The site on this Lrp/AsnC family transcriptional regulator, from a Candidatus Bathyarchaeota archaeon, posed a problem of mixed chemistry. Its helices and strands presented nonpolar side chains alongside both acidic and basic ones, so a binder had to cover greasy surface while accommodating charges of either sign.

Target sequence: MFSMRIQETEKLNGDSSKNIILGINLLTAFVFIRVEMDAVSRVASQIMKIEGVEEAYEVTGDIDVIAKISARNMDDLTKIIFRIREIEGVQGTDTRIVLVSHLR

Starting nanobody (VHH): EVQLVESGGGLVQPGGSLRLSCTTSTSISSLLDVGWYRQAPGKQRELVASIFSDGSTNYADSMKGRFTISRDNARNTVFLEMNNLTTEDTAVYYCNAARWGPDLFFRDYWGQGTQVTVSS

This is the structural model for those sequences.
Amino acid sequence: MFSMRIQETEKLNGDSSKNIILGINLLTAFVFIRVEMDAVSRVASQIMKIEGVEEAYEVTGDIDVIAKISARNMDDLTKIIFRIREIEGVQGTDTRIVLVSHLR
Amino acid sequence: EVQLVESGGGLVQPGGSLRLSCTTSTSISSLLDVGWYRQAPGKQRELVASIFSDGSTNYADSMKGRFTISRDNARNTVFLEMNNLTTEDTAVYYCNAARWGPDLFFRDYWGQGTQVTVSS
Repeated sequence: MFSMRIQETEKLNGDSSKNIILGINLLTAFVFIRVEMDAVSRVASQIMKIEGVEEAYEVTGDIDVIAKISARNMDDLTKIIFRIREIEGVQGTDTRIVLVSHLR
Repeated sequence: EVQLVESGGGLVQPGGSLRLSCTTSTSISSLLDVGWYRQAPGKQRELVASIFSDGSTNYADSMKGRFTISRDNARNTVFLEMNNLTTEDTAVYYCNAARWGPDLFFRDYWGQGTQVTVSS
């Protein structure tokens, strides 16, 4: 069951190795989080307490918080997303895995 | 695209029981989890229970002992058995599922919700 998805995920992890910072093989993703009114700052603060969350930003527009997260593999990345999704007041998440980074 | 259809909600007296069902349009084994959230009037949406692909479960602390989540993989259905209901359990109950899509998006899917009303 989970193994078929893991196999596909591990192929894509190999392709994403170009985003690896020197000395560390990490997957990076951005989570776009919708939050109920009056909960945005509390939720952002709770997100920052989750291991693997590097940064969280309260933003304008239809999305309330953007979080940058990292993990060693897709399973650990997924666990971070689950912990975010389960925070009271989170109404939805969309996550984009970084395939290639263009950094200064 | 994953569609989720809830059923089993309704009006029940305090102390009563209900079983909610969530049927998925795809195999449950292709999903990372299937779970139940609820939202009472004036409150934020909160987790009730989830069942993960490996069969493990997660319950909100206030639900433990009264609610049981289970699944039937052959029928693509997840159940929430709710016992000893009180008026505080009155809410719309939503089925939720997540997966990594073929385009590497992590996506949440939500049902339309089913109303549970506990009143005498």

All structures and effects on binding were computed, and none was measured in an experiment. Residues were numbered sequentially along each chain, not by an antibody scheme. Each variant was made from the current lead, initially the starting nanobody.

## Variant 1

F52M with L104F was predicted to diminish binding. In the lead, Phe52 of CDR2 lay against target Phe82, and Leu104 of CDR3 against target Ile97. The variant could not be placed reliably, leaving the contacts of the flexible methionine and bulkier phenylalanine unknown.

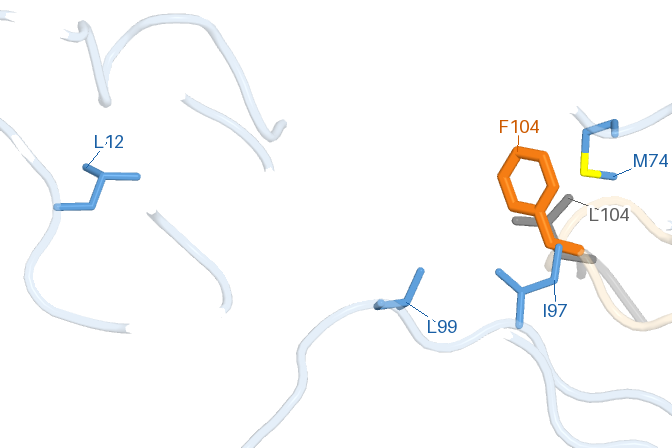
L104F is shown with the old side chain gray, the new one orange, and target Leu12, Met74, Ile97 and Leu99 blue. In every panel, a dashed line is a polar contact in that particular model; the text goes by what most predictions agree on, which may be fewer bonds.

## Variant 2

With D33L and L104V, predicted affinity was lower. Asp33 of CDR1 had touched target Phe82 and formed a salt bridge with target Arg85. No dependable pose emerged, but leucine could not supply that charge, and valine may have fallen short of target Ile97.

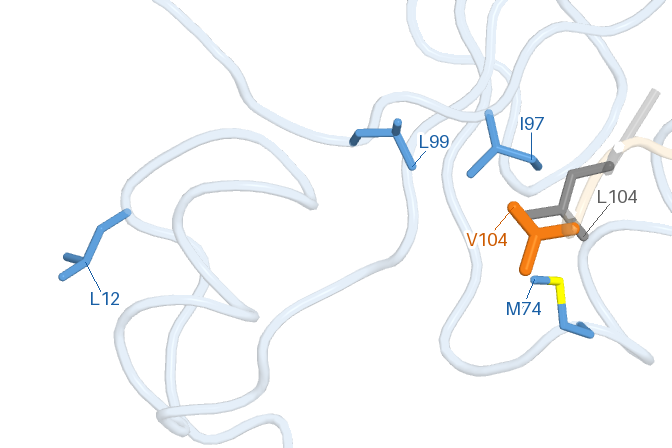
L104V is shown with target Leu12, Met74, Ile97 and Leu99.

## Variant 3

Pairing S53M with L104V weakened the modelled interaction. Ser53 of CDR2 had no stable target contact, so suspicion fell on the shortened residue 104, although the pose was uncertain and methionine could have contributed.

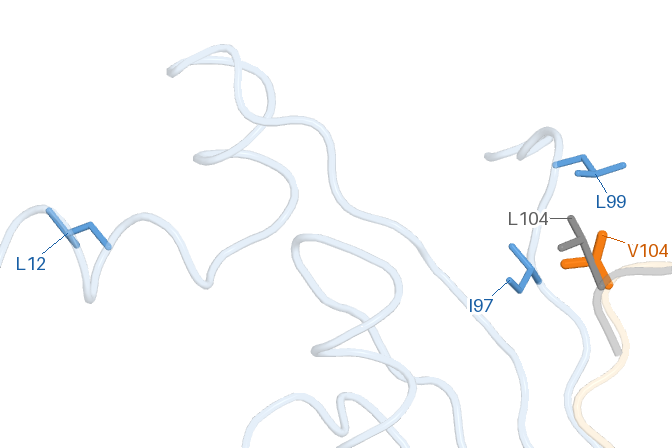
L104V appears beside target Leu12, Ile97 and Leu99.

## Variant 4

L104G and F105W were expected to reduce affinity. The original CDR3 residues had rested on target Ile97 and Arg96, respectively. New contacts were unresolved; glycine may have loosened the loop, or tryptophan crowded it.

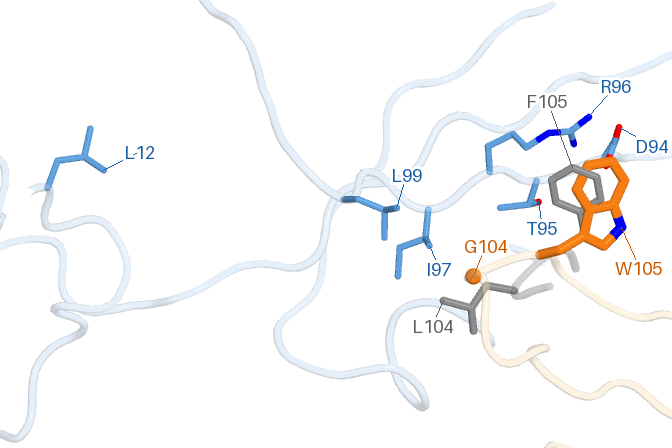
F105W and L104G are drawn with target residues including Asp94, Arg96 and Ile97.

## Variant 5

The S30M, F105G variant was expected to be a weaker binder. Ser30 of CDR1 had made no lasting contact, whereas glycine removed the ring lying against target Arg96. That loss seemed the likelier cause, though no trustworthy pose confirmed it.

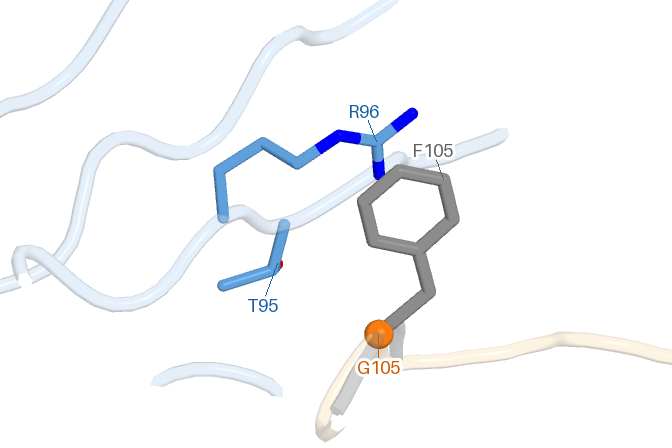
F105G is shown with target Thr95 and Arg96.

## Variant 6

D33G plus L104I lowered predicted affinity. Glycine deleted the carboxylate paired with target Arg85, while isoleucine changed the branching beside target Ile97. With the binding geometry unsettled, either could have been responsible.

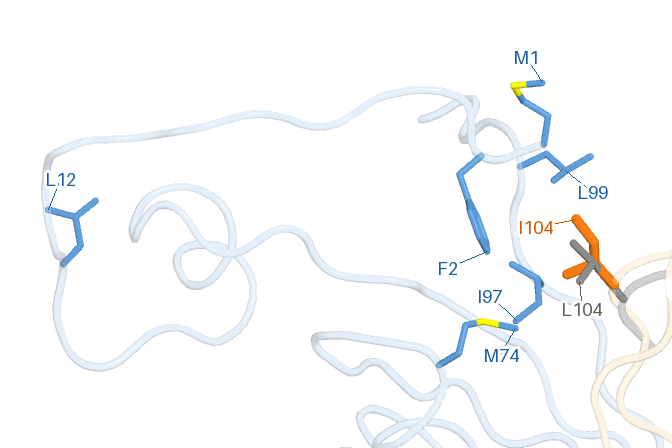
L104I appears among target residues including Phe2, Met74 and Ile97.

## Variant 7

After S29I and W100F, the modelled interaction got weaker. Ser29 of CDR1 had no steady partner, but Trp100 of CDR3 had nestled against target Met74, Leu77, Ile81, Thr95 and Ile97 and hydrogen-bonded to Thr78. Phenylalanine, smaller and lacking the indole NH, probably suited this patch less well, though its placement was uncertain.

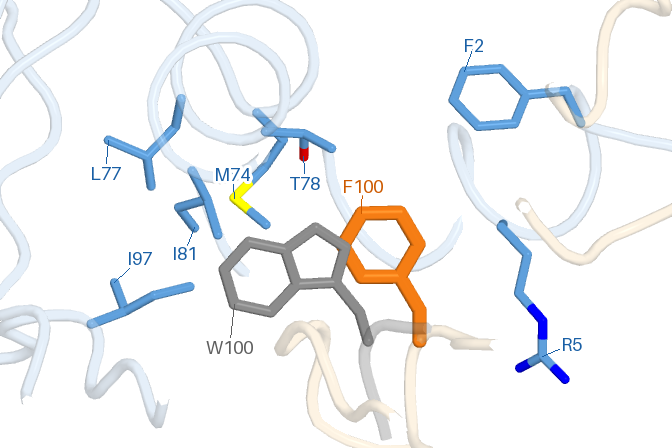
W100F is overlaid on the earlier design's pose, with target Met74, Leu77, Thr78, Ile81 and Ile97.

## Variant 8

D54W with F105I was predicted to diminish binding. Asp54 of CDR2 had not engaged the target consistently, while Phe105 had offered a flat face to target Arg96. Branched isoleucine may have been a poor substitute, but the complex was too uncertain to tell.

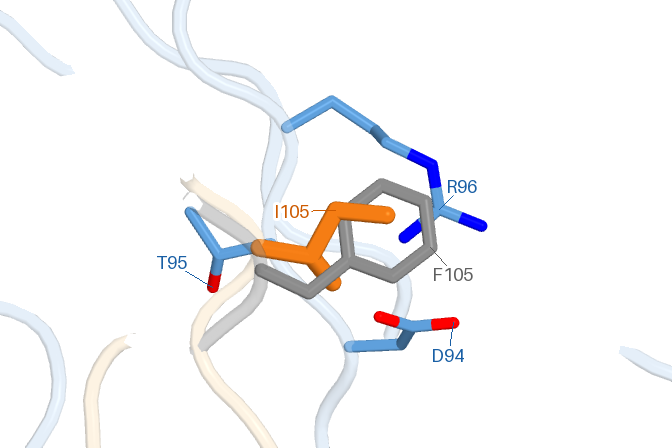
F105I is drawn with target Asp94, Thr95 and Arg96.

## Variant 9

Predicted affinity was lower for N58D with D108A. Asn58 of CDR2 had hydrogen-bonded to target Glu86, and Asp108 of CDR3 had formed a salt bridge with target Arg85 and hydrogen bonds with Thr93. No reliable pose resulted; repulsion from Glu86 and loss of the bridge were both plausible costs.

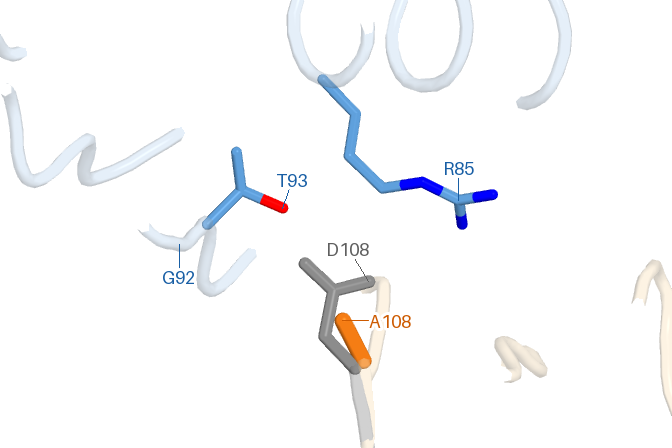
D108A is superimposed on the earlier design's pose, beside target Arg85, Gly92 and Thr93.

## Variant 10

L32I and D108Y were expected to reduce affinity. Leu32 of CDR1 had leaned on target Phe82. New contacts could not be assigned, but swapping target Arg85's acidic partner for a bulky neutral ring seemed the more disruptive mutation.

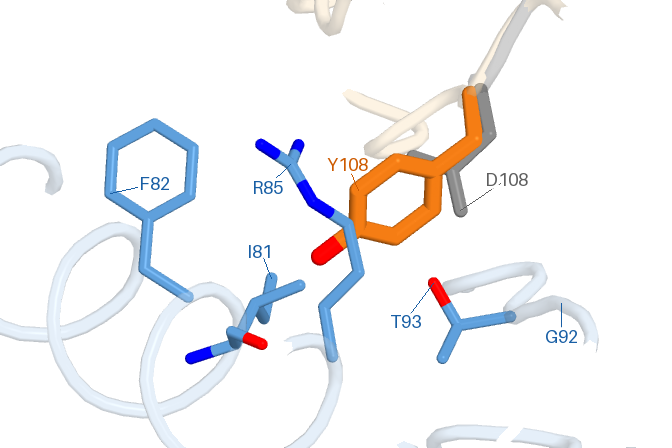
D108Y is laid onto the earlier design's pose, with target Ile81, Phe82, Arg85 and Thr93.

## Variant 11

L32N with F52Y was predicted to boost binding, and this variant became the current lead. Both new residues kept contact with target Phe82, and Tyr52 added a hydrogen bond to target Glu86. Binder Phe106 also gained contact with target Thr78. The tyrosine hydroxyl offered a plausible explanation, although neither mutation was tested alone.

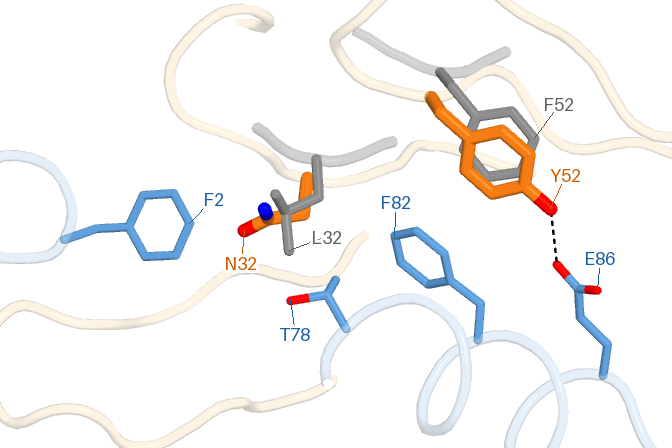
L32N and F52Y are shown with target Phe2, Thr78, Phe82 and Glu86.

## Variant 12

N58V and D103M made the modelled interaction far weaker. Valine could not reproduce Asn58's hydrogen bond to target Glu86, and Asp103 of CDR3 had lacked a steady contact. With no dependable pose, the size of the loss remained unexplained.

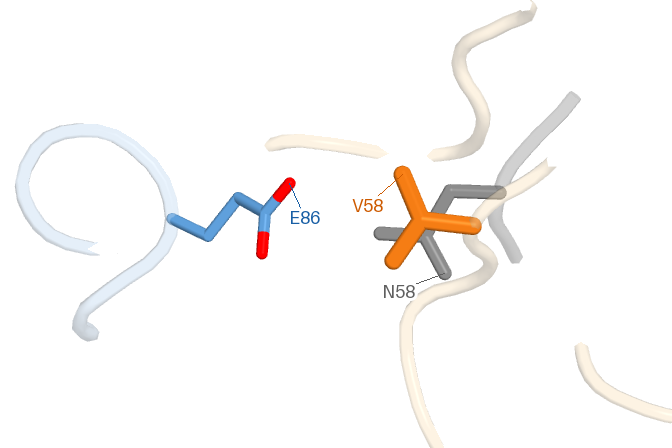
N58V appears beside target Glu86.

## Variant 13

The A98N, R107E variant was expected to be a much weaker binder. In CDR3, Ala98 had only grazed target Arg85, and Arg107 had no persistent target partner. These contacts did not explain the result, and the new pose was unresolved; the loop's shape may have been disturbed.

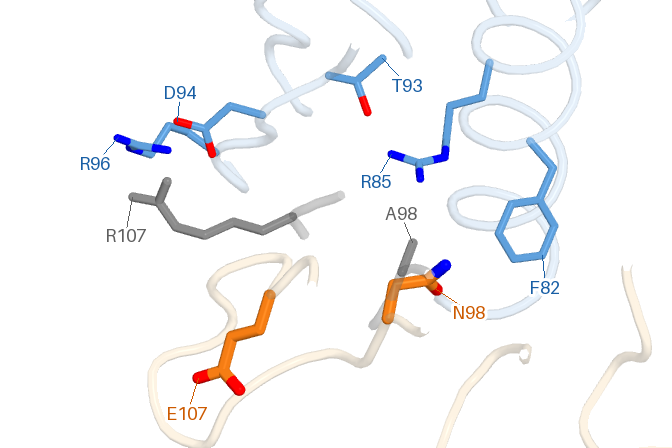
A98N and R107E are drawn with target Phe82, Arg85, Thr93, Asp94 and Arg96.

## Variant 14

With S50N and D108R, predicted affinity was far lower. Ser50 of CDR2 had merely brushed target Glu86, whereas Asp108 had paired with target Arg85. Reversing that charge probably replaced attraction with repulsion, although the geometry was uncertain and Asn50 may have shared the blame.

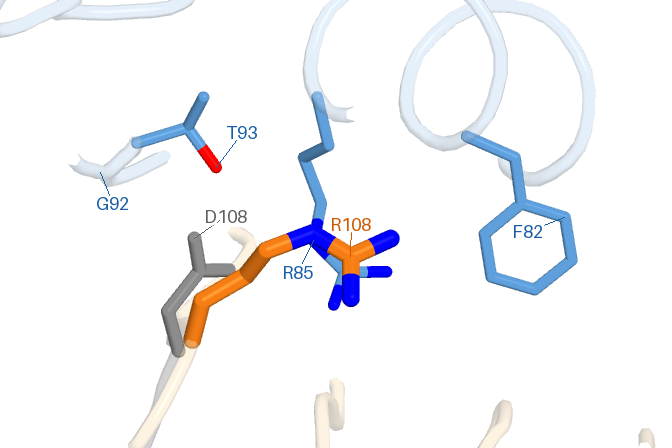
D108R is overlaid on the earlier design's pose, near target Phe82, Arg85, Gly92 and Thr93.

## Variant 15

Y52E with F105Y was expected to enhance affinity greatly, and both mutations entered the current lead. Glu52 gave up the hydrogen bond to target Glu86 but still touched Phe82 and formed salt bridges with target Lys79 and Arg83, which may have offset its closeness to the like-charged Glu86. Tyr105 stayed against target Arg96 and added packing and a hydrogen bond with Asp94.

Elsewhere, binder Asp54 gained a salt bridge to target Lys79, and binder Gln44 and Asn58 settled against target Gln91 and Glu86, respectively. Target Arg85 lost its salt bridge with binder Asp33 and its hydrogen bond with binder Asn96. The gain could not be assigned to either mutation alone.

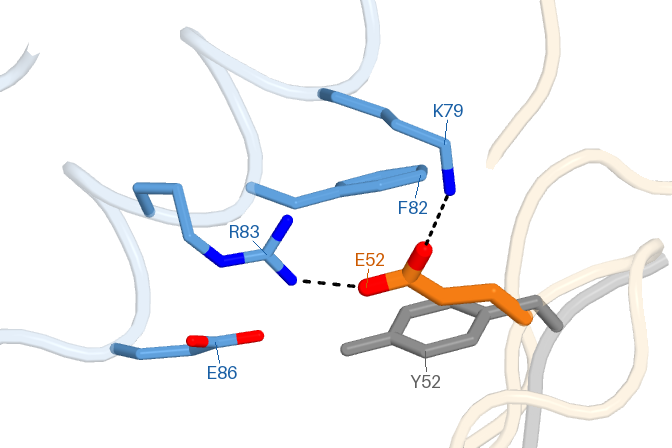
Y52E is shown with target Lys79, Phe82, Arg83 and Glu86.

## Variant 16

I28L and D33S strengthened the modelled interaction, and both were kept. Residue 28 of CDR1 had no stable target contact before or after, and Ser33 touched target Phe82 as aspartate had. The contacts thus gave no clear reason, though shedding a charge that had already lost its salt bridge may have helped.

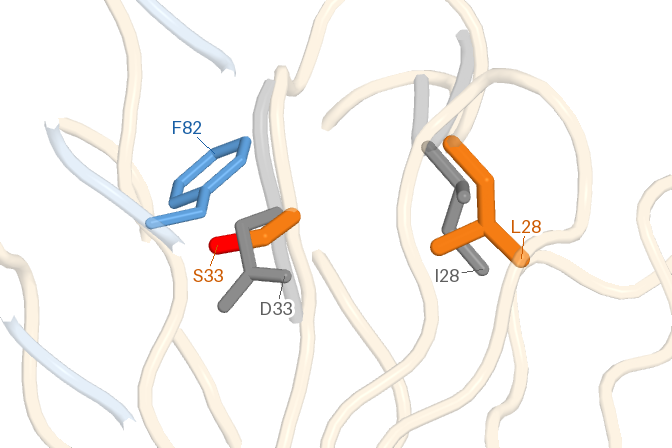
D33S and I28L are drawn with target Phe82.

## The resulting design

Variant 16 was the best overall, carrying I28L, L32N, D33S, F52E and F105Y relative to the start. Its predicted affinity was far higher than the starting nanobody's, and its interface was modelled with confidence.

Final sequence: EVQLVESGGGLVQPGGSLRLSCTTSTSLSSLNSVGWYRQAPGKQRELVASIESDGSTNYADSMKGRFTISRDNARNTVFLEMNNLTTEDTAVYYCNAARWGPDLYFRDYWGQGTQVTVSS

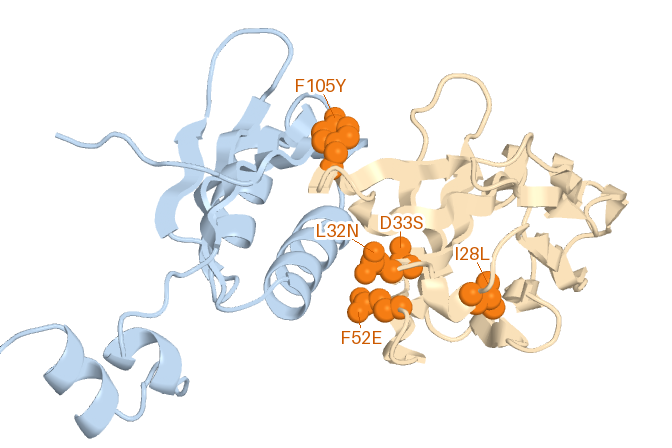
The whole final complex is shown with the target pale blue, the binder pale orange, and side chains differing from the start as orange spheres.

## What the predictions favored

The predictions favored an aromatic CDR3: Trp100 on target Met74, Leu77, Ile81 and Ile97, hydrogen-bonded to Thr78; Phe106, never varied, on target Thr78, Ile81 and Phe82; and Tyr105, with its ring and hydroxyl, at target Arg96 and Asp94. Acidic side chains met the basic helical residues, with binder Glu52 at target Lys79 and Arg83, Asp54 at Lys79, and Asp108 at Arg85. The binder's small polar Asn32 and Ser33 sufficed beside target Phe82, as did neutral Asn58 beside target Glu86.

Because mutations came in pairs, the warnings were tentative. The predictions argued against shrinking Trp100, putting glycine, isoleucine or tryptophan at binder position 105, replacing Asn58, changing Ala98 and Arg107 together, or removing the acid at 108. They also favored keeping Leu104: although it was not among the final contacts, every variant that replaced it had lower predicted affinity.